Designing a minibinder for a mycobacterial DUF222 protein

A single tryptophan, the only one in the target sequence, marks a largely helical site on a DUF222 domain-containing protein from Mycobacterium. It shares this surface with leucines, a tyrosine and charged residues of both signs.

The target sequence: MEQLLKRVEKGSQVRGSDDDRVLEELKLHRDATPEGDLRSALAWLCNAQSRITSSPTTAHSREVLLAAYEVKRILATAGGTRR

The starting binder, 75 residues long: SNDITYEFLSSGRREAGNYTLDHALYRRNGELLAVILVFKKGETEAIQAARFPVSEKNAEEAVEEAVEKIIKKLQ

Computed backbone of the complex, before any changes:
């Protein structure tokens, strides 16, 4: 997850990123995550990432960064939950 | 239940020296929140983050005040 989120953050800010593969990997993580806070944040990130790949605007880029931060925040507050 | 709703409301960017600060307002399950992400120019990973609840009455002013405080400490 950590390396995937770094690719997400890079893709939202740098041209030439692998946005389609990033989106597919995010969807796999979302689908494997049980219902709850983390899955909800991953769903938001998937939607935000989809928007940037369709229409790369500064607002969409910032939404991706925000959603990625939200996922990271939830992972950190789970007390190091890795499962 | 387990569903958390997100609504992205607004965002902006402030530059200060070798730093950029991306800020946003969003709702999470109805709670209005501000977030500020600090980057060194040319880097894609944030070096600092701030996240705090704001009131609808002064949300923009609260964001501006927090941004200014961060910039002051970066210098």
């Amino acid at each position: 997850m950590e390396q995937l989120l770094k690719r997400v953050e890079k893709g939202s800010q740098v041209r030439g990123s692998d946005d389609d593969r990033v989106l597919e990997e995010l969807k796999l993580h979302r689908d494997a995550t049980p219902e709850g806070d983390l899955r909800s944040a991953l769903a938001w990130l998937c939607n935000a990432q989809s928007r940037i790949t369709s229409s790369p605007t500064t607002a969409h880029s910032r939404e991706v960064l925000l959603a990625a931060y939200e996922v990271k925040r939830i992972l950190a507050t789970a007390g190091g939950t890795r499962r | 239940s387990n569903d958390i709703t997100y609504e992205f409301l607004s965002s902006g960017r402030r530059e200060a020296g070798n730093y950029t600060l991306d800020h946003a307002l969003y709702r999470r399950n109805g709670e209005l929140l501000a977030v500020i992400l600090v980057f060194k120019k040319g880097e894609t990973e944030a070096i600092q983050a701030a996240r705090f609840p704001v009131s609808e009455k002064n949300a923009e002013e609260a964001v501006e005040e927090a941004v200014e405080k961060i910039i002051k400490k970066l210098q």

All structures and outcomes here are computed predictions, and none has been tested by experiment. The binder meets the site, including that tryptophan, W44, with a beta sheet and its loops. Mutations are always in the binder, and each mutant is compared with the parent sequence, the best design so far.

1. Q: What follows from R13H/E45P, in strand 1 and a loop? A: The modelled interface improves, and this becomes the parent sequence. Position 13 only grazes target R62 with either side chain. Proline gives up the salt bridge from E45 to target K6, but also removes a negative charge near target E9. Relief of that repulsion may outweigh both the lost bridge and the lost backbone hydrogen bond from binder T44 to target Q13.

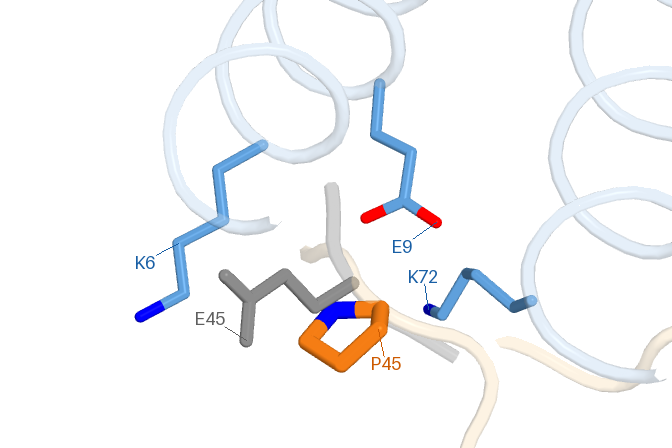
E45P beside target K6, E9 and K72, with the old side chain gray, the new one orange and target residues blue. Each close-up shows one of several predicted models, with close polar atoms joined by dashes; the text counts only contacts that most of the models share.

2. Q: How does the loop mutant E43Y/T44K fare? A: It is a predicted loss. Threonine rests against target E9 and Q13, whereas lysine lies against target K10. Tyrosine trades a faint touch on target Q13 for no stable contact, so its ring seems to offer nothing in return.

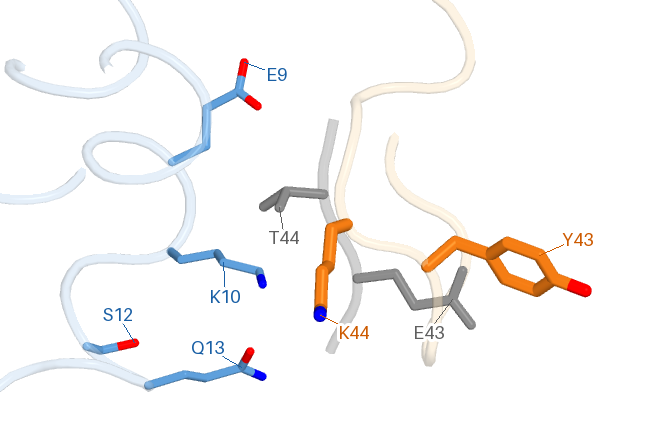
T44K and E43Y with target E9, K10, S12 and Q13.

3. Q: What about Y6L/R51Y, in strands 1 and 4? A: The modelled interface deteriorates. Leucine still meets target A41 and W44 but cannot hydrogen-bond to target E70 as Y6 does. Y51 bonds to the backbone of target Y69, giving up arginine's salt bridge to E70. Both changes take polar partners from that carboxylate, a plausible cause.

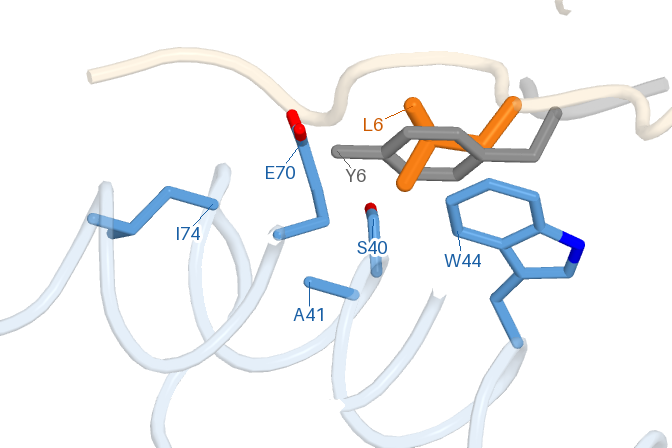
Y6L with target S40, A41, W44, E70 and I74.

4. Q: And Y6F/H13Y, both in strand 1? A: The predicted loss is large. Phenylalanine keeps the ring's packing but lacks the hydroxyl that bonds to target E70, while Y13 settles against target R62. The missing bond is a likely contributor, though the contacts do not explain why this mutant falls further than the last.

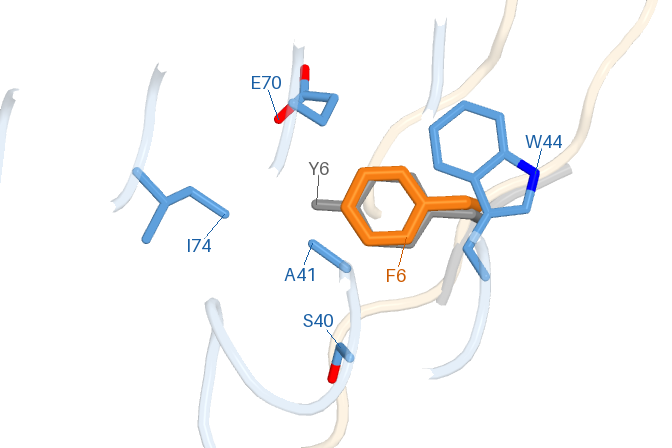
Y6F with target S40, A41, W44, E70 and I74.

5. Q: What does T44R/P45A do in the loop? A: It brings a predicted loss. Arginine keeps threonine's contacts with target E9 and Q13 and adds a hydrogen bond to Q13, while alanine, like proline, hardly reaches the target. Binder F39 comes off target L65, and this or a more flexible loop may be the cost.

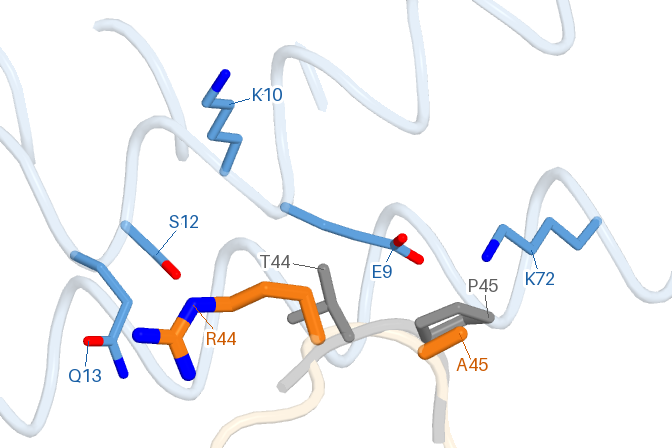
T44R and P45A with target E9, K10, S12, Q13 and K72.

6. Q: Where does I4V/R51K, in an early loop and strand 4, lead? A: The modelled interface deteriorates sharply. Valine keeps the backbone hydrogen bond to target S40 but no longer packs against it. Lysine keeps the salt bridge to target E70 but loses arginine's packing on target R73. With the polar links preserved, side-chain shape appears to matter.

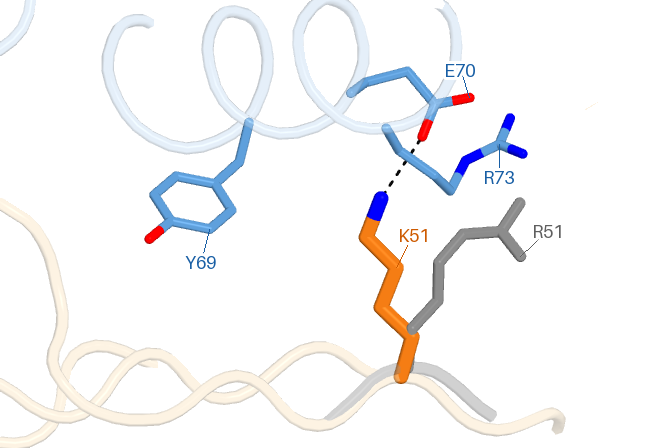
R51K with target Y69, E70 and R73.

7. Q: What comes of F8L/G42A, in strand 1 and a loop? A: The prediction is about level, so the parent sequence stays. Leucine lies against target E63 as phenylalanine does, and position 42 still just brushes target Q13. An aromatic ring at position 8 seems dispensable in this setting.

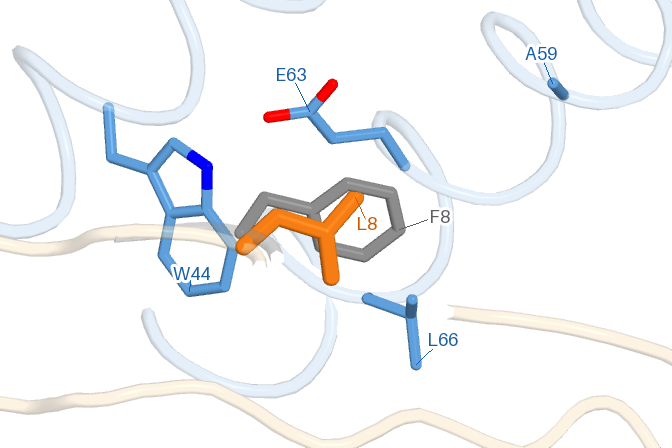
F8L with target W44, A59, E63 and L66.

8. Q: How does strand 2 respond to D22E/R28W? A: There is a large predicted loss, and the binder cannot be placed reliably. In the parent sequence, D22 touches target R62 and R28 forms salt bridges with target D37 and E70. Bulky, neutral tryptophan cannot offset those acids, which may be the reason, although D22E could contribute.

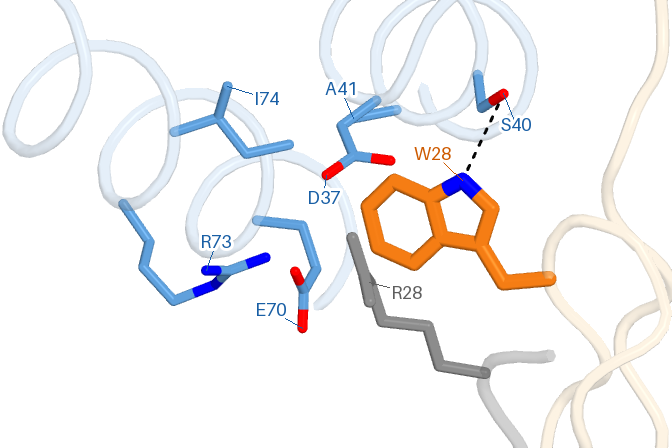
R28W with target D37, S40, A41, E70, R73 and I74.

9. Q: What happens with D3E/R28H, in the early loop and strand 2? A: The modelled interface deteriorates. D3 sits near the like charge of target E35, while E3 has no lasting contact. Histidine hydrogen-bonds to target D37, but arginine's salt bridges are gone, suggesting that this acidic patch prefers a long, positive side chain.

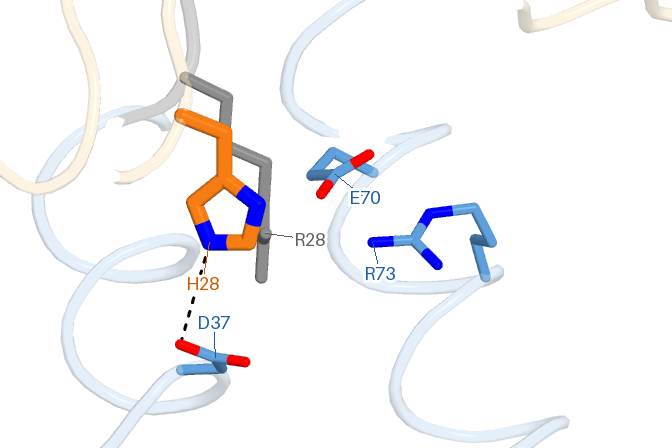
R28H with target D37, E70 and R73.

10. Q: What is the effect of Y26M/L37M, in strands 2 and 3? A: A large predicted loss results. M26 still touches target W44 but loses tyrosine's hydrogen bond to target E70. M37 keeps target L65 and Y69, while contact with target L66 passes to M26. Hydrophobic contact alone may not replace the polar bond, and flexible methionines generally cost more to hold still.

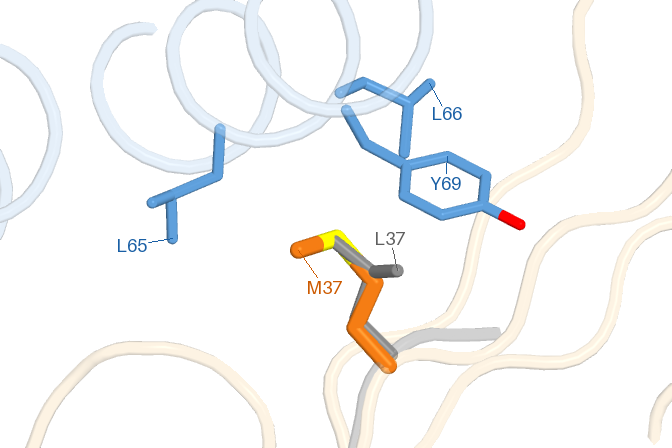
L37M with target L65, L66 and Y69.

11. Q: And Y6F/R28N, in strands 1 and 2? A: The modelled interface deteriorates severely, leaving no trustworthy arrangement of the chains. Phenylalanine lacks the hydroxyl that serves target E70, and asparagine lacks the charge that pairs with target D37 and E70. Leaving those acids short of partners is again the likely problem.

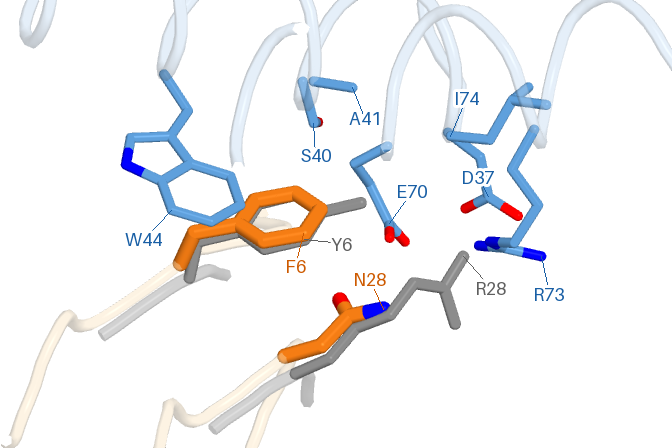
Y6F and R28N with target residues including D37, W44, E70 and R73.

12. Q: What results from Y6V/E43V, in strand 1 and a loop? A: The predicted loss is large, with the binder's position uncertain. E43 only skims target Q13 in the parent sequence, whereas Y6 covers target S40, A41 and W44 and bonds to E70. Suspicion therefore falls mainly on the short valine at position 6.

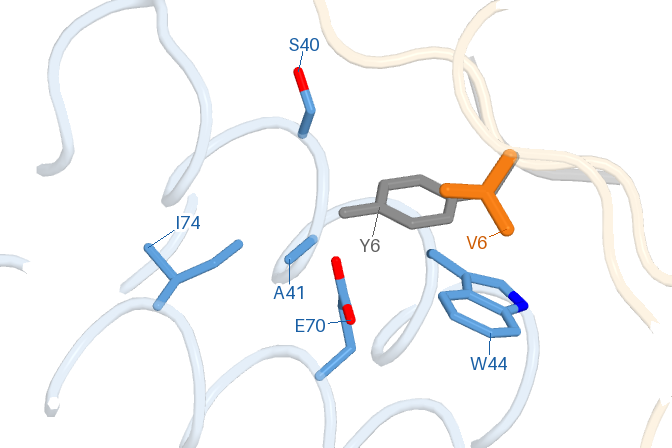
Y6V, overlaid on the parent sequence's pose, with target S40, A41, W44, E70 and I74.

13. Q: Near the amino terminus, how does N2R/D3Q do? A: The modelled interface is essentially unchanged, and neither mutation is kept. Position 2 swaps packing on target E35 for a backbone-to-backbone hydrogen bond with target G36. Glutamine removes a like charge near E35 and grazes target S40. These exchanges may be minor or may cancel.

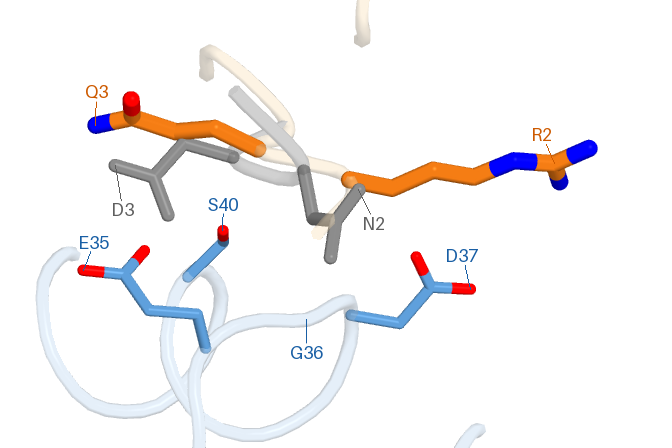
N2R and D3Q with target E35, G36, D37 and S40.

14. Q: What about A24F/P45T, in strand 2 and a loop? A: This is a predicted gain, and it becomes the parent sequence. Alanine reaches only target L66, while phenylalanine spans target R62, L65 and L66, apparently filling spare room over the helix. Threonine turns proline's glancing contact with target E9 into a hydrogen bond, and binder D22 regains a salt bridge to R62. Either mutation, or both, could be responsible.

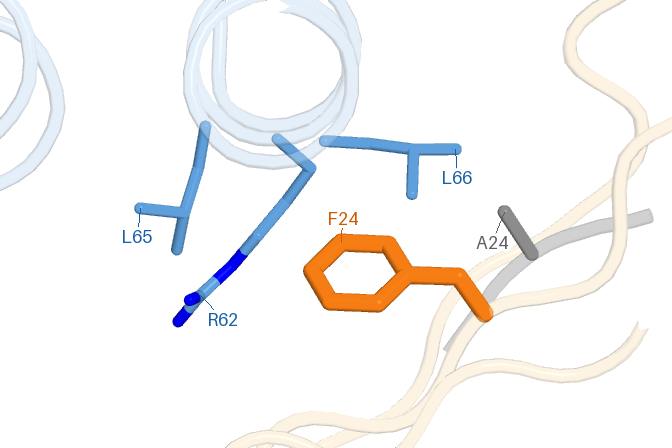
A24F with target R62, L65 and L66.

15. Q: How does D22S/E43K, in strand 2 and a loop, compare? A: There is no clear predicted gain or loss, so the parent sequence stands. Serine replaces the salt bridge to target R62 with a hydrogen bond, and position 43 remains at the fringe of target Q13. A neutral polar partner for R62 seems sufficient.

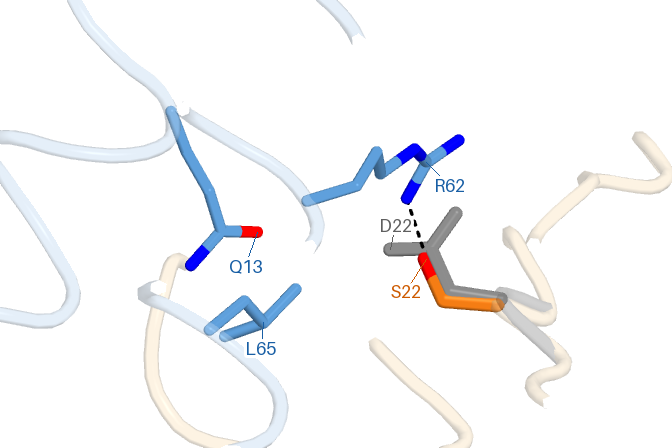
D22S with target Q13, R62 and L65.

16. Q: What does F24R/Y26K do to strand 2? A: The modelled interface deteriorates greatly, and no dependable placement emerges. In the parent sequence these rings together cover target W44, R62, L65 and L66, and Y26 bonds to target E70. Positive charges probably suit this largely hydrophobic surface poorly, especially beside R62.

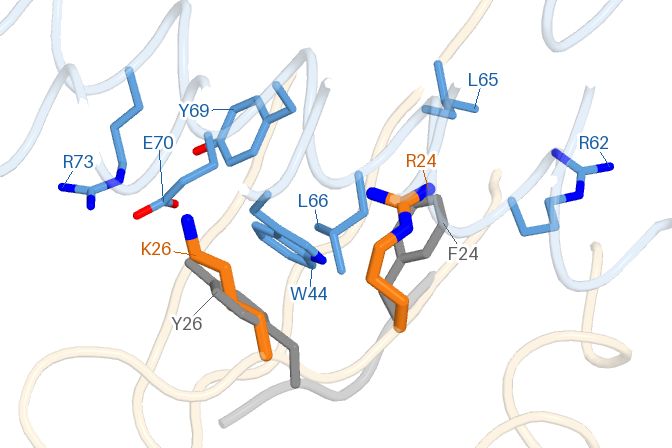
F24R and Y26K, overlaid on the parent sequence's pose, with target residues including W44, R62, L65, L66 and E70.

17. Q: What follows from F8L/R28L, in strands 1 and 2? A: The predicted loss is large, and the complex is too uncertain to read. In the parent sequence, F8 rests on target R62, E63 and L66, and R28 pairs with target D37 and E70. Since F8L is tolerated in mutant 7, albeit in an earlier background, losing arginine is the likelier cause.

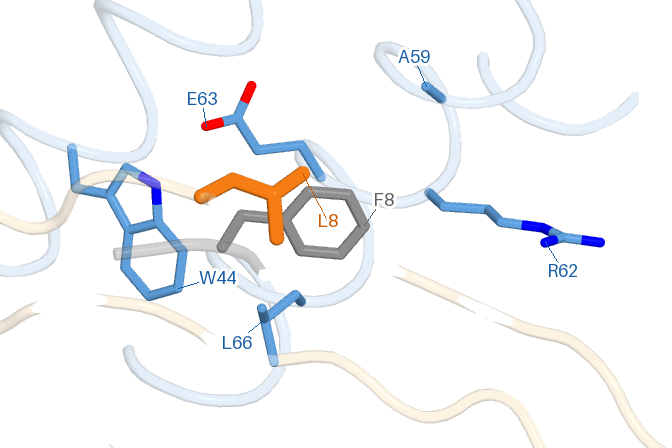
F8L with target W44, A59, R62, E63 and L66.

The best design overall is mutant 14, which carries R13H/A24F/E45T relative to the start and has a confidently modelled interface.

Its sequence: SNDITYEFLSSGHREAGNYTLDHFLYRRNGELLAVILVFKKGETTAIQAARFPVSEKNAEEAVEEAVEKIIKKLQ

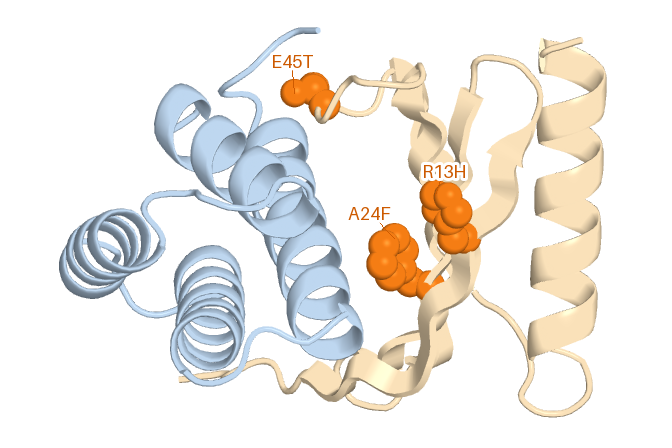
The final complex, with the target pale blue, the binder pale orange and side chains that differ from the start as orange spheres.

What, then, does this target want? Since the mutations come in pairs, single-position lessons are inferences. The predictions favor tyrosines at binder positions 6 and 26, with rings on target W44 and hydroxyls on target E70, and an arginine at 28 spanning target D37 and E70. They also favor hydrophobic cover for target L65, L66 and Y69, supplied by binder F24, V35, L37 and F39, with binder I4 and R51 packing on target S40 and R73 respectively.

There is more latitude elsewhere in the binder: leucine can serve at 8 and serine at 22, while a small, neutral hydrogen-bonding residue at 45 appears to suit target E9. The predictions argue against stripping polar partners from target E70, putting charges on the hydrophobic patch, or replacing binder T44 with a long basic side chain.